Side-chain changes in a minibinder against a Pseudomonas DUF4376 protein

How can a small protein cover exposed nonpolar side chains while accommodating the charges and backbone groups beside them? This is the problem posed by the target, a DUF4376 domain-containing protein from Pseudomonas, at a site made of helix, strands and loops. All structures and outcomes here are computed predictions, untested by experiment.

Target sequence: MIDFSQAVTKEMKAAATLELTRGQIAARRYDAETAGITVGGMFVDTGRDSQALITGAALSAFMDDTYVCNWKTPDGFIQLDGPTLISVSKAVRQHVQACFDRESELISALDARTFTEEMLKQGWPA

Starting 80-residue binder: SHYSFDMSPAQYGQLASRLVDALAATKDERLIRRVKAVLEESAELVRDNPRLAAAVREQLARLEVAIREKARYARETGLN

Folding the sequences together gives this model.
């Protein structure tokens, strides 16, 4: 009677612990992903809305030579040219990819049972 | 210096409308598929911003209509 219930409970607890740890890894990836980056001396917001807006602006600039984008700075709005928008978009996408690559590395370490809590604080792109 | 896009859902709608209009004028199927994928990704990225998400999804719907109309026209005229 007891053995079946105990085995299921242990598996449920192990799965819950793994899911909690996967959640911690994803949260750290999100923090790194959205922390912003510096491109050519400009600090660029990489929050999820900004990622979408930058990508849209870069596509518009790529498809329409007349497109310019108003970009908010501490001193007001400036217009950015197409090549700059495309360069910024590439840098943002590369940063996001590097964040997800690090998450994948940590998930692999978790599956291989080599994961440590210190790894959550290391190796993220900046 | 902190630089960011400060764009309203209405401004995003105008930007995305220009993308869809440009795509309606092209026959580049790879470009159309790439832009659709970007808009789908953008919709997911902004899901916690309801007004921006609605603007993105509206442009996805317009693009899907444009894709269907191109496919229908090609079938009707034998331009496949």
């Amino acid at each position: 009677m007891i053995d079946f219930s105990q085995a299921v409970t242990k598996e449920m607890k192990a799965a819950a612990t793994l899911e909690l740890t996967r959640g911690q890894i994803a949260a750290r990836r999100y923090d790194a992903e959205t922390a912003g980056i510096t491109v050519g001396g400009m600090f660029v917001d990489t929050g999820r809305d900004s990622q979408a807006l930058i990508t849209g602006a870069a596509l518009s600039a790529f498809m329409d030579d007349t497109y310019v984008c108003n970009w908010k700075t501490p001193d007001g709005f400036i217009q950015l040219d197409g090549p700059t928008l495309i360069s910024v978009s590439k840098a943002v996408r590369q940063h996001v990819q590097a964040c997800f690559d690090r998450e994948s590395e940590l998930i692999s370490a978790l599956d291989a049972r080599t994961f440590t809590e210190e790894m959550l604080k290391q190796g993220w792109p900046a | 210096s902190h630089y960011s896009f400060d764009m309203s859902p209405a401004q995003y709608g105008q930007l995305a409308s220009r993308l869809v209009d440009a795509l309606a004028a092209t026959k580049d199927e790879r470009l159309i598929r790439r832009v659709k994928a970007v808009l789908e990704e953008s919709a997911e990225l902004v899901r916690d911003n309801p007004r921006l998400a609605a603007a993105v999804r509206e442009q996805l719907a317009r693009l899907e209509v444009a894709i269907r109309e191109k496919a229908r026209y090609a079938r009707e005229t034998g331009l496949n």

Each trial alters the template, meaning the best design so far. Changes always refer to binder residues.

Trial 1. What does S4K + L45V do to the starting design?

Prediction: Predicted affinity is lower. The changes add a positive charge to the binder's N-terminal loop and shorten a side chain in helix 2. Neither this variant nor the start can be placed reliably on the target, so contacts offer no explanation.

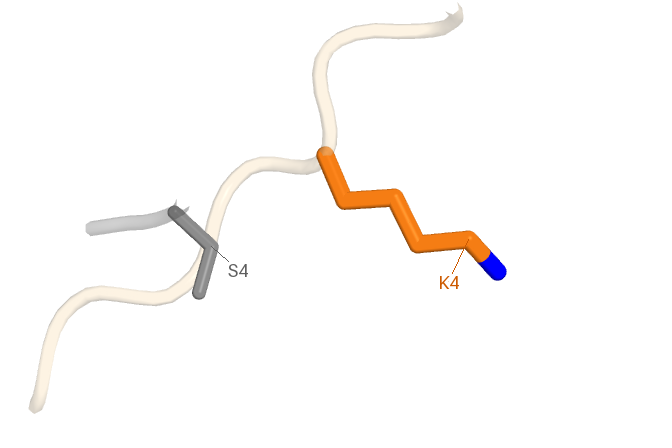
S4K, old binder overlaid on the new pose, with the old side chain gray and the new orange; target residues, blue in other close-ups, are too distant to draw. These views use one predicted model apiece and draw its polar contacts as dashes; only those that persist from model to model count as bonds in the text.

Trial 2. How does S1V + S4H + V35L + S42I fare?

Prediction: The variant is predicted to bind more weakly. Three binder serines and a valine give way to larger residues across the N-terminal loop and helix 2, but no dependable interface emerges.

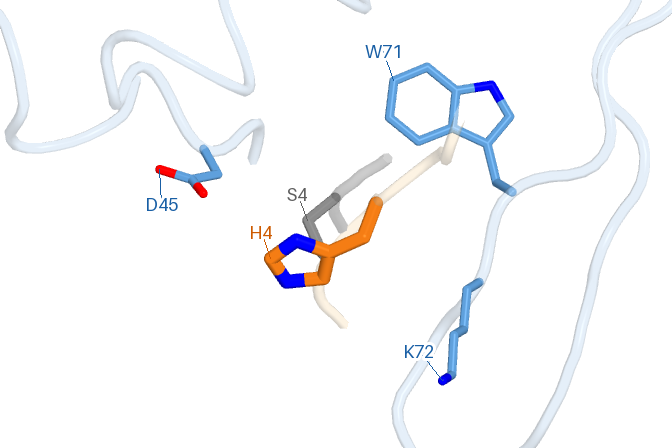
S4H with target Asp45, Trp71 and Lys72.

Trial 3. What follows from L15F + L19K + L23G + V35R?

Prediction: Weaker binding is expected, and the placement remains uncertain. Putting charges and a glycine where nonpolar residues were may destabilize binder helices 1 and 2.

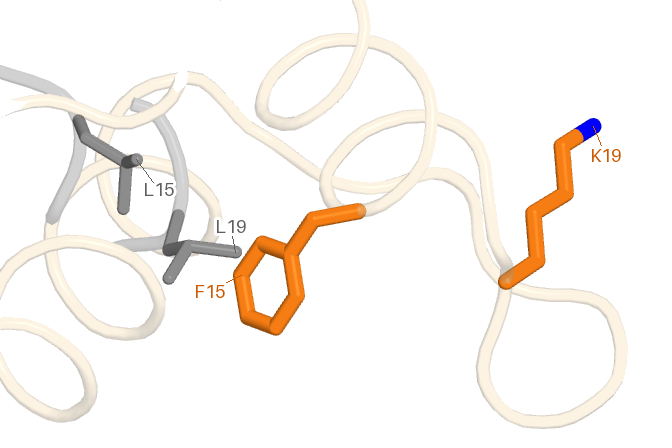
L15F and L19K in overlay, with no target residue near enough to draw.

Trial 4. What is the effect of L15Y + L23D?

Prediction: Predicted affinity falls. Two leucines in binder helix 1 become more polar, possibly sacrificing useful nonpolar surface, though there are no trustworthy contacts to compare.

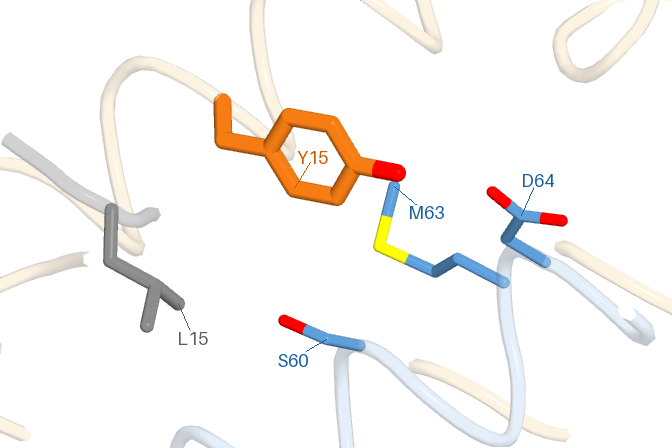
L15Y in overlay, with target Ser60, Met63 and Asp64.

Trial 5. How does L15P + V35M + V38Y + L45V compare with the template?

Prediction: It is predicted to bind more weakly, again without a settled position on the target. Proline may disrupt binder helix 1, but its effect cannot be separated from the changes in helix 2.

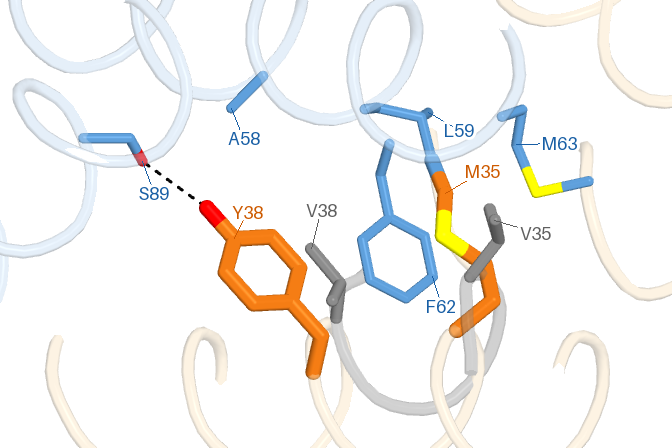
V38Y and V35M in overlay, with target Leu59, Phe62 and Met63.

Trial 6. What does Y3R do alone?

Prediction: Predicted affinity is lower. A flexible, positive side chain replaces an aromatic ring in the binder's N-terminal loop. The docking is too uncertain to show what is lost.

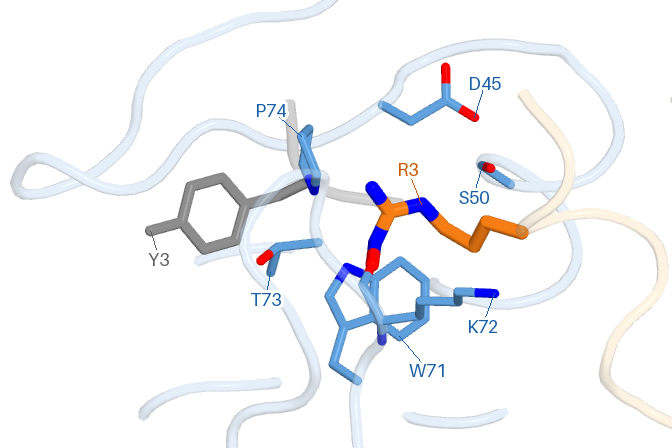
Y3R in overlay, with target Asp45, Lys72, Thr73 and Pro74.

Trial 7. What happens with S1T + Y3T + L19F + L52K?

Prediction: Modelled binding is weaker, so the start remains the template. The changes span the binder's N-terminal loop and helices 1 and 3, and no reliable contacts point to a cause.

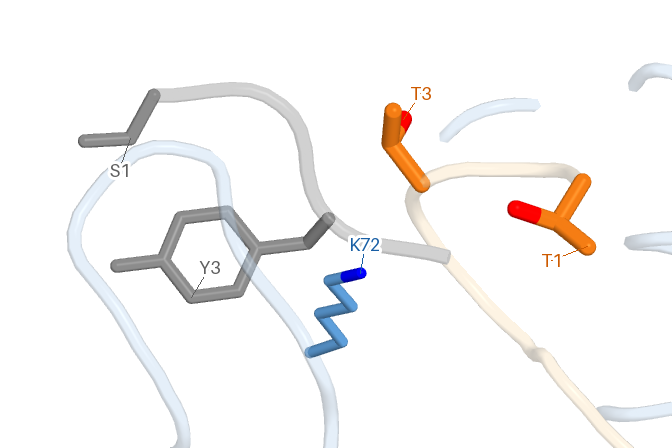
Y3T and S1T in overlay, with target Lys72.

Trial 8. How does S4G + A22K fare?

Prediction: The design is predicted to bind more tightly and becomes the template. A defined interface now appears. Binder Gly4 makes a backbone-to-backbone hydrogen bond with target Lys72, while binder Lys22 in helix 1 rests against target Met63 and Asp64. Glycine's flexibility may help the loop meet the target strand, and lysine may suit the acidic neighbor, but neither change is tested alone.

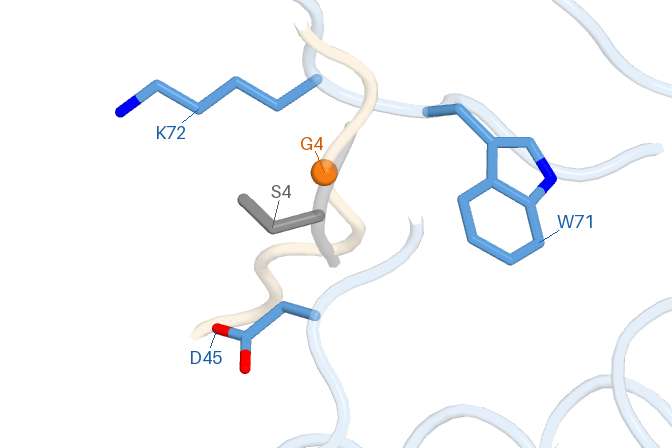
S4G with target Asp45, Trp71 and Lys72.

Trial 9. What does Y3R + R47H do to this template?

Prediction: Predicted affinity is far lower, and the changes are dropped. In the template, binder Tyr3 lies against target Phe43 and Thr73, and binder Arg47, in a later loop, sits near the like charge of target Arg48. Histidine might ease that repulsion, yet the variant loses its defined placement. Since Y3R alone is also unfavorable in trial 6, losing the ring is the likelier cause.

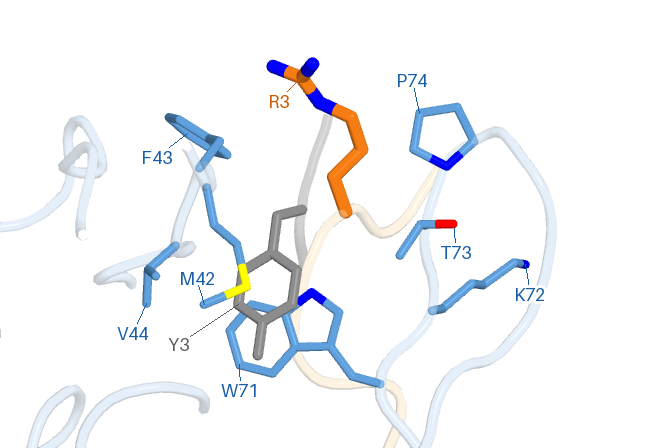
Y3R with target Phe43, Lys72, Thr73 and Pro74.

Trial 10. What is the effect of F5P?

Prediction: Predicted affinity is far higher, and the change is kept. Binder Phe5 contacts target Leu53, Ile54, Ala57, Cys69 and Trp71, of which proline retains Leu53, Ile54 and Trp71. On either side, new backbone hydrogen bonds join binder Tyr3 to target Asp45 and binder Asp6 to target Asn70.

Proline restricts the backbone and may hold this loop in a shape suited to such pairing. That apparently outweighs the lost packing, which also includes binder Leu19 against target Met63 and binder Leu52 against target Leu53.

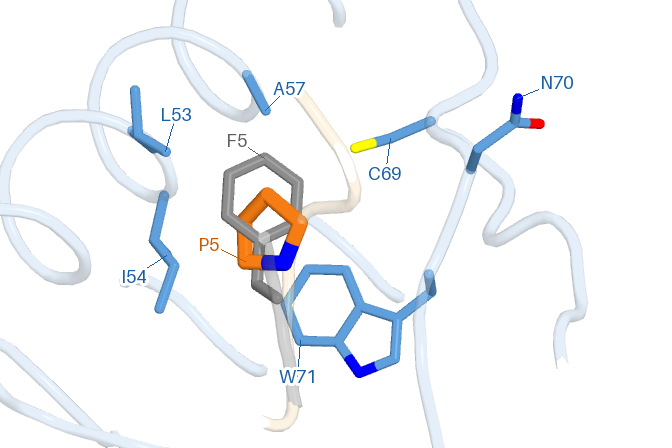
F5P with target Leu53, Ile54, Ala57, Cys69, Asn70 and Trp71.

Trial 11. What follows from L15M + A16L + V38I + S42V?

Prediction: The variant is predicted to bind more tightly, and all four changes enter the template. In binder helix 1, Met15 keeps leucine's contacts with target Gly56, Ser60 and Tyr67 and adds Ala57. Binder Leu16 grazes target Gly56, where alanine has no lasting contact.

In binder helix 2, Ile38 meets target Leu59 as valine does, and Val42 turns serine's glancing contact with target Ala52 into packing against Ala52 and Thr55. Binder Tyr12 gains a hydrogen bond to the target Ala52 backbone, while binder Glu41 loses its salt bridge to target Arg93. A closer fit along the target helix may explain the gain, which belongs to the set as a whole.

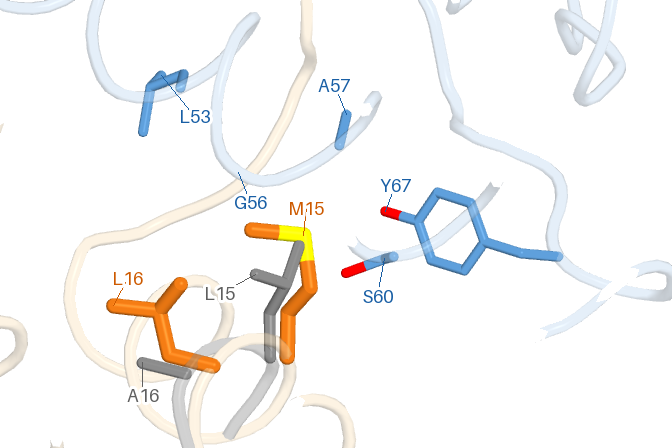
L15M and A16L with target Gly56, Ala57, Ser60 and Tyr67.

Trial 12. How does G4A + K22R + L31I + V35I compare?

Prediction: Predicted affinity is about the same, so the template stays. Binder Ala4 keeps the backbone bond to target Lys72, and binder Arg22 adds a salt bridge to target Asp64. In binder helix 2, Ile31 loosens contact with target Phe62 and Met63, while Ile35 gains contact with that methionine. Gains and losses may cancel.

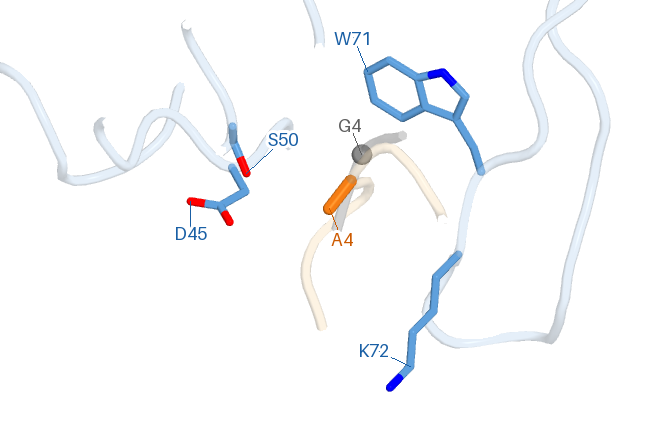
G4A with target Asp45, Ser50, Trp71 and Lys72.

Trial 13. What does V42T do?

Prediction: Modelled binding hardly shifts, and valine is retained. Threonine, similar in shape but polar, keeps the contact with target Ala52 and loses Thr55. Binder Tyr12 loses its hydrogen bond, but new packing by binder Leu45 and Leu52 may compensate.

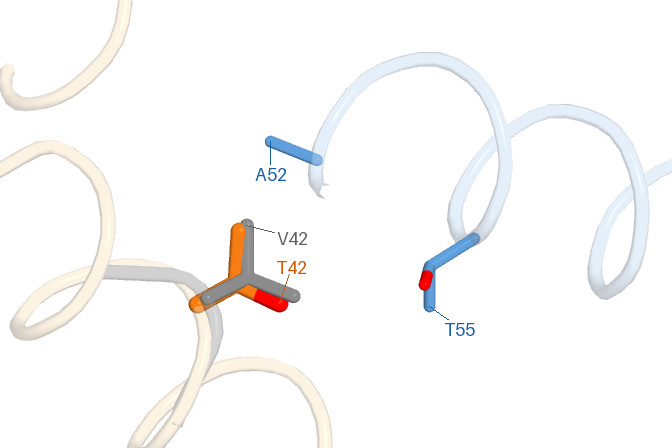
V42T with target Ala52 and Thr55.

Trial 14. What happens with V46D?

Prediction: The design is predicted to bind more weakly and is set aside. Binder Val46, at the end of helix 2, only brushes target Arg48, Asp49 and Ala52. Aspartate brings a negative charge close to target Asp49, so repulsion is a plausible cause. Even a lightly engaged position can be sensitive to charge.

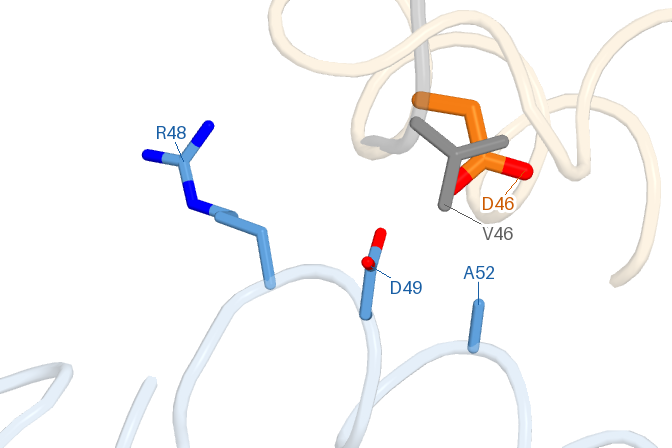
V46D with target Arg48, Asp49 and Ala52.

Trial 15. How does M15E fare?

Prediction: Predicted affinity is essentially unchanged, and methionine stays. Glutamate gives up the packing against target Gly56 and Ala57 and only skims Ser60 and Tyr67. A new salt bridge between binder Lys22 and target Asp64 may offset this, or methionine's packing may matter less than it appears to.

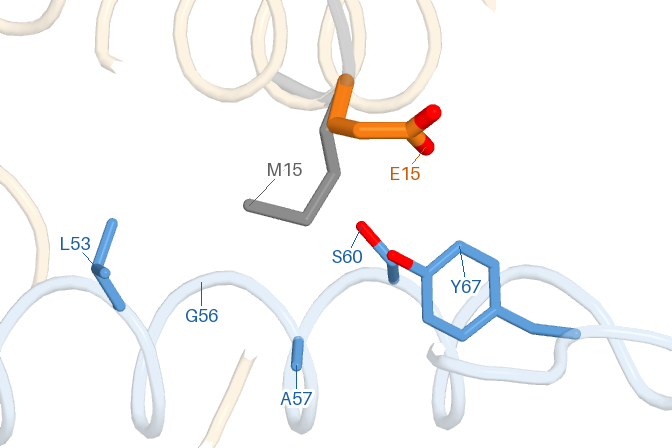
M15E with target Gly56, Ala57, Ser60 and Tyr67.

Trial 16. What is the effect of G4H + D6L + T26V + L45S?

Prediction: The variant is expected to bind about as tightly and is not carried forward. Binder His4 and Leu6 preserve the backbone bonds to target Lys72 and Asn70 while adding packing, which suggests that the backbone matters more here than the side chains. Binder Val26, like threonine, scarcely reaches target Met63. Binder Ser45 trades leucine's packing against target Arg48 and Gln51 for a backbone hydrogen bond to that arginine.

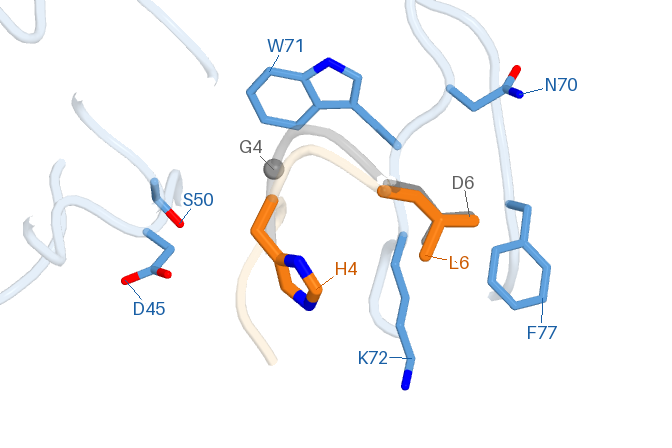
D6L and G4H with target Asp45, Asn70, Trp71, Lys72 and Phe77.

Trial 17. What follows from H2N + R30S + V42N + D48G?

Prediction: Predicted affinity stays level, and the template stands. Binder Asn2 touches target Asp45 more lightly than histidine does, and binder positions 30 and 48 have no persistent target contact before or after. Binder Asn42 keeps valine's packing and hydrogen bonds to the target Ala52 backbone, perhaps replacing the bond that binder Tyr12 loses.

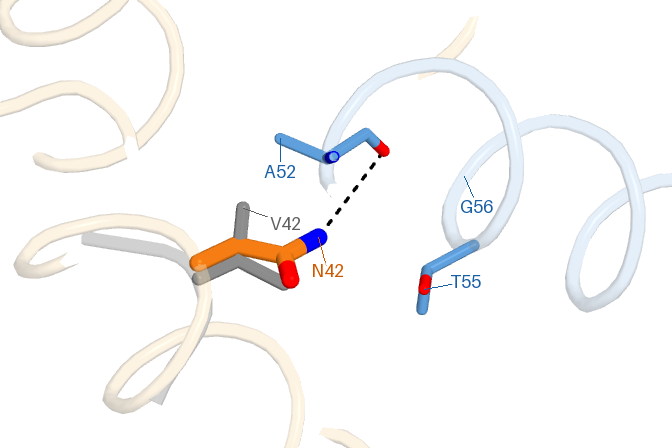
V42N with target Ala52, Thr55 and Gly56.

The best design overall is that of trial 11, carrying S4G + F5P + L15M + A16L + A22K + V38I + S42V. Its interface is modelled with confidence, and its predicted affinity is far higher than that of the start.

Final sequence: SHYGPDMSPAQYGQMLSRLVDKLAATKDERLIRRVKAILEEVAELVRDNPRLAAAVREQLARLEVAIREKARYARETGLN

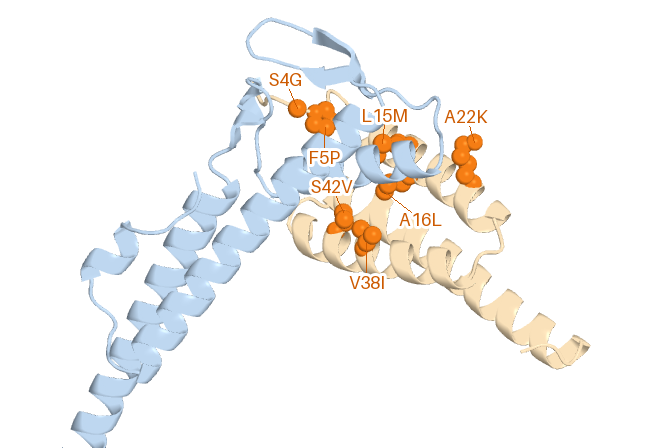
The whole final complex, target pale blue and binder pale orange, with side chains that differ from the start as orange spheres.

The predictions favor a binder whose N-terminal loop pairs its backbone with target Asp45, Lys72 and Asn70. Proline at binder position 5, against target Leu53, Ile54 and Trp71, has the clearest support. Tyrosine is favored at binder position 3, beside target Phe43 and Pro74. Binder positions 4 and 6 appear more permissive, accepting glycine, alanine or histidine and aspartate or leucine, respectively.

Along the target helix, the favored surface is mostly nonpolar. Binder Tyr12 and Val42 cover target Ala52, binder Met15 lies over target Gly56, and binder Leu19, Leu23, Leu31, Val35 and Ile38 surround target Leu59, Phe62 and Met63, although most of these are not tested singly. Lysine or arginine at binder position 22 suits target Asp64. There is room for polarity, with glutamate tolerated at binder position 15 and threonine or asparagine at 42.

The predictions argue against arginine in place of binder Tyr3 and against a negative charge at binder position 46, next to target Asp49. More tentatively, they disfavor proline within helix 1 and charged residues or glycine in place of its Leu19 and Leu23.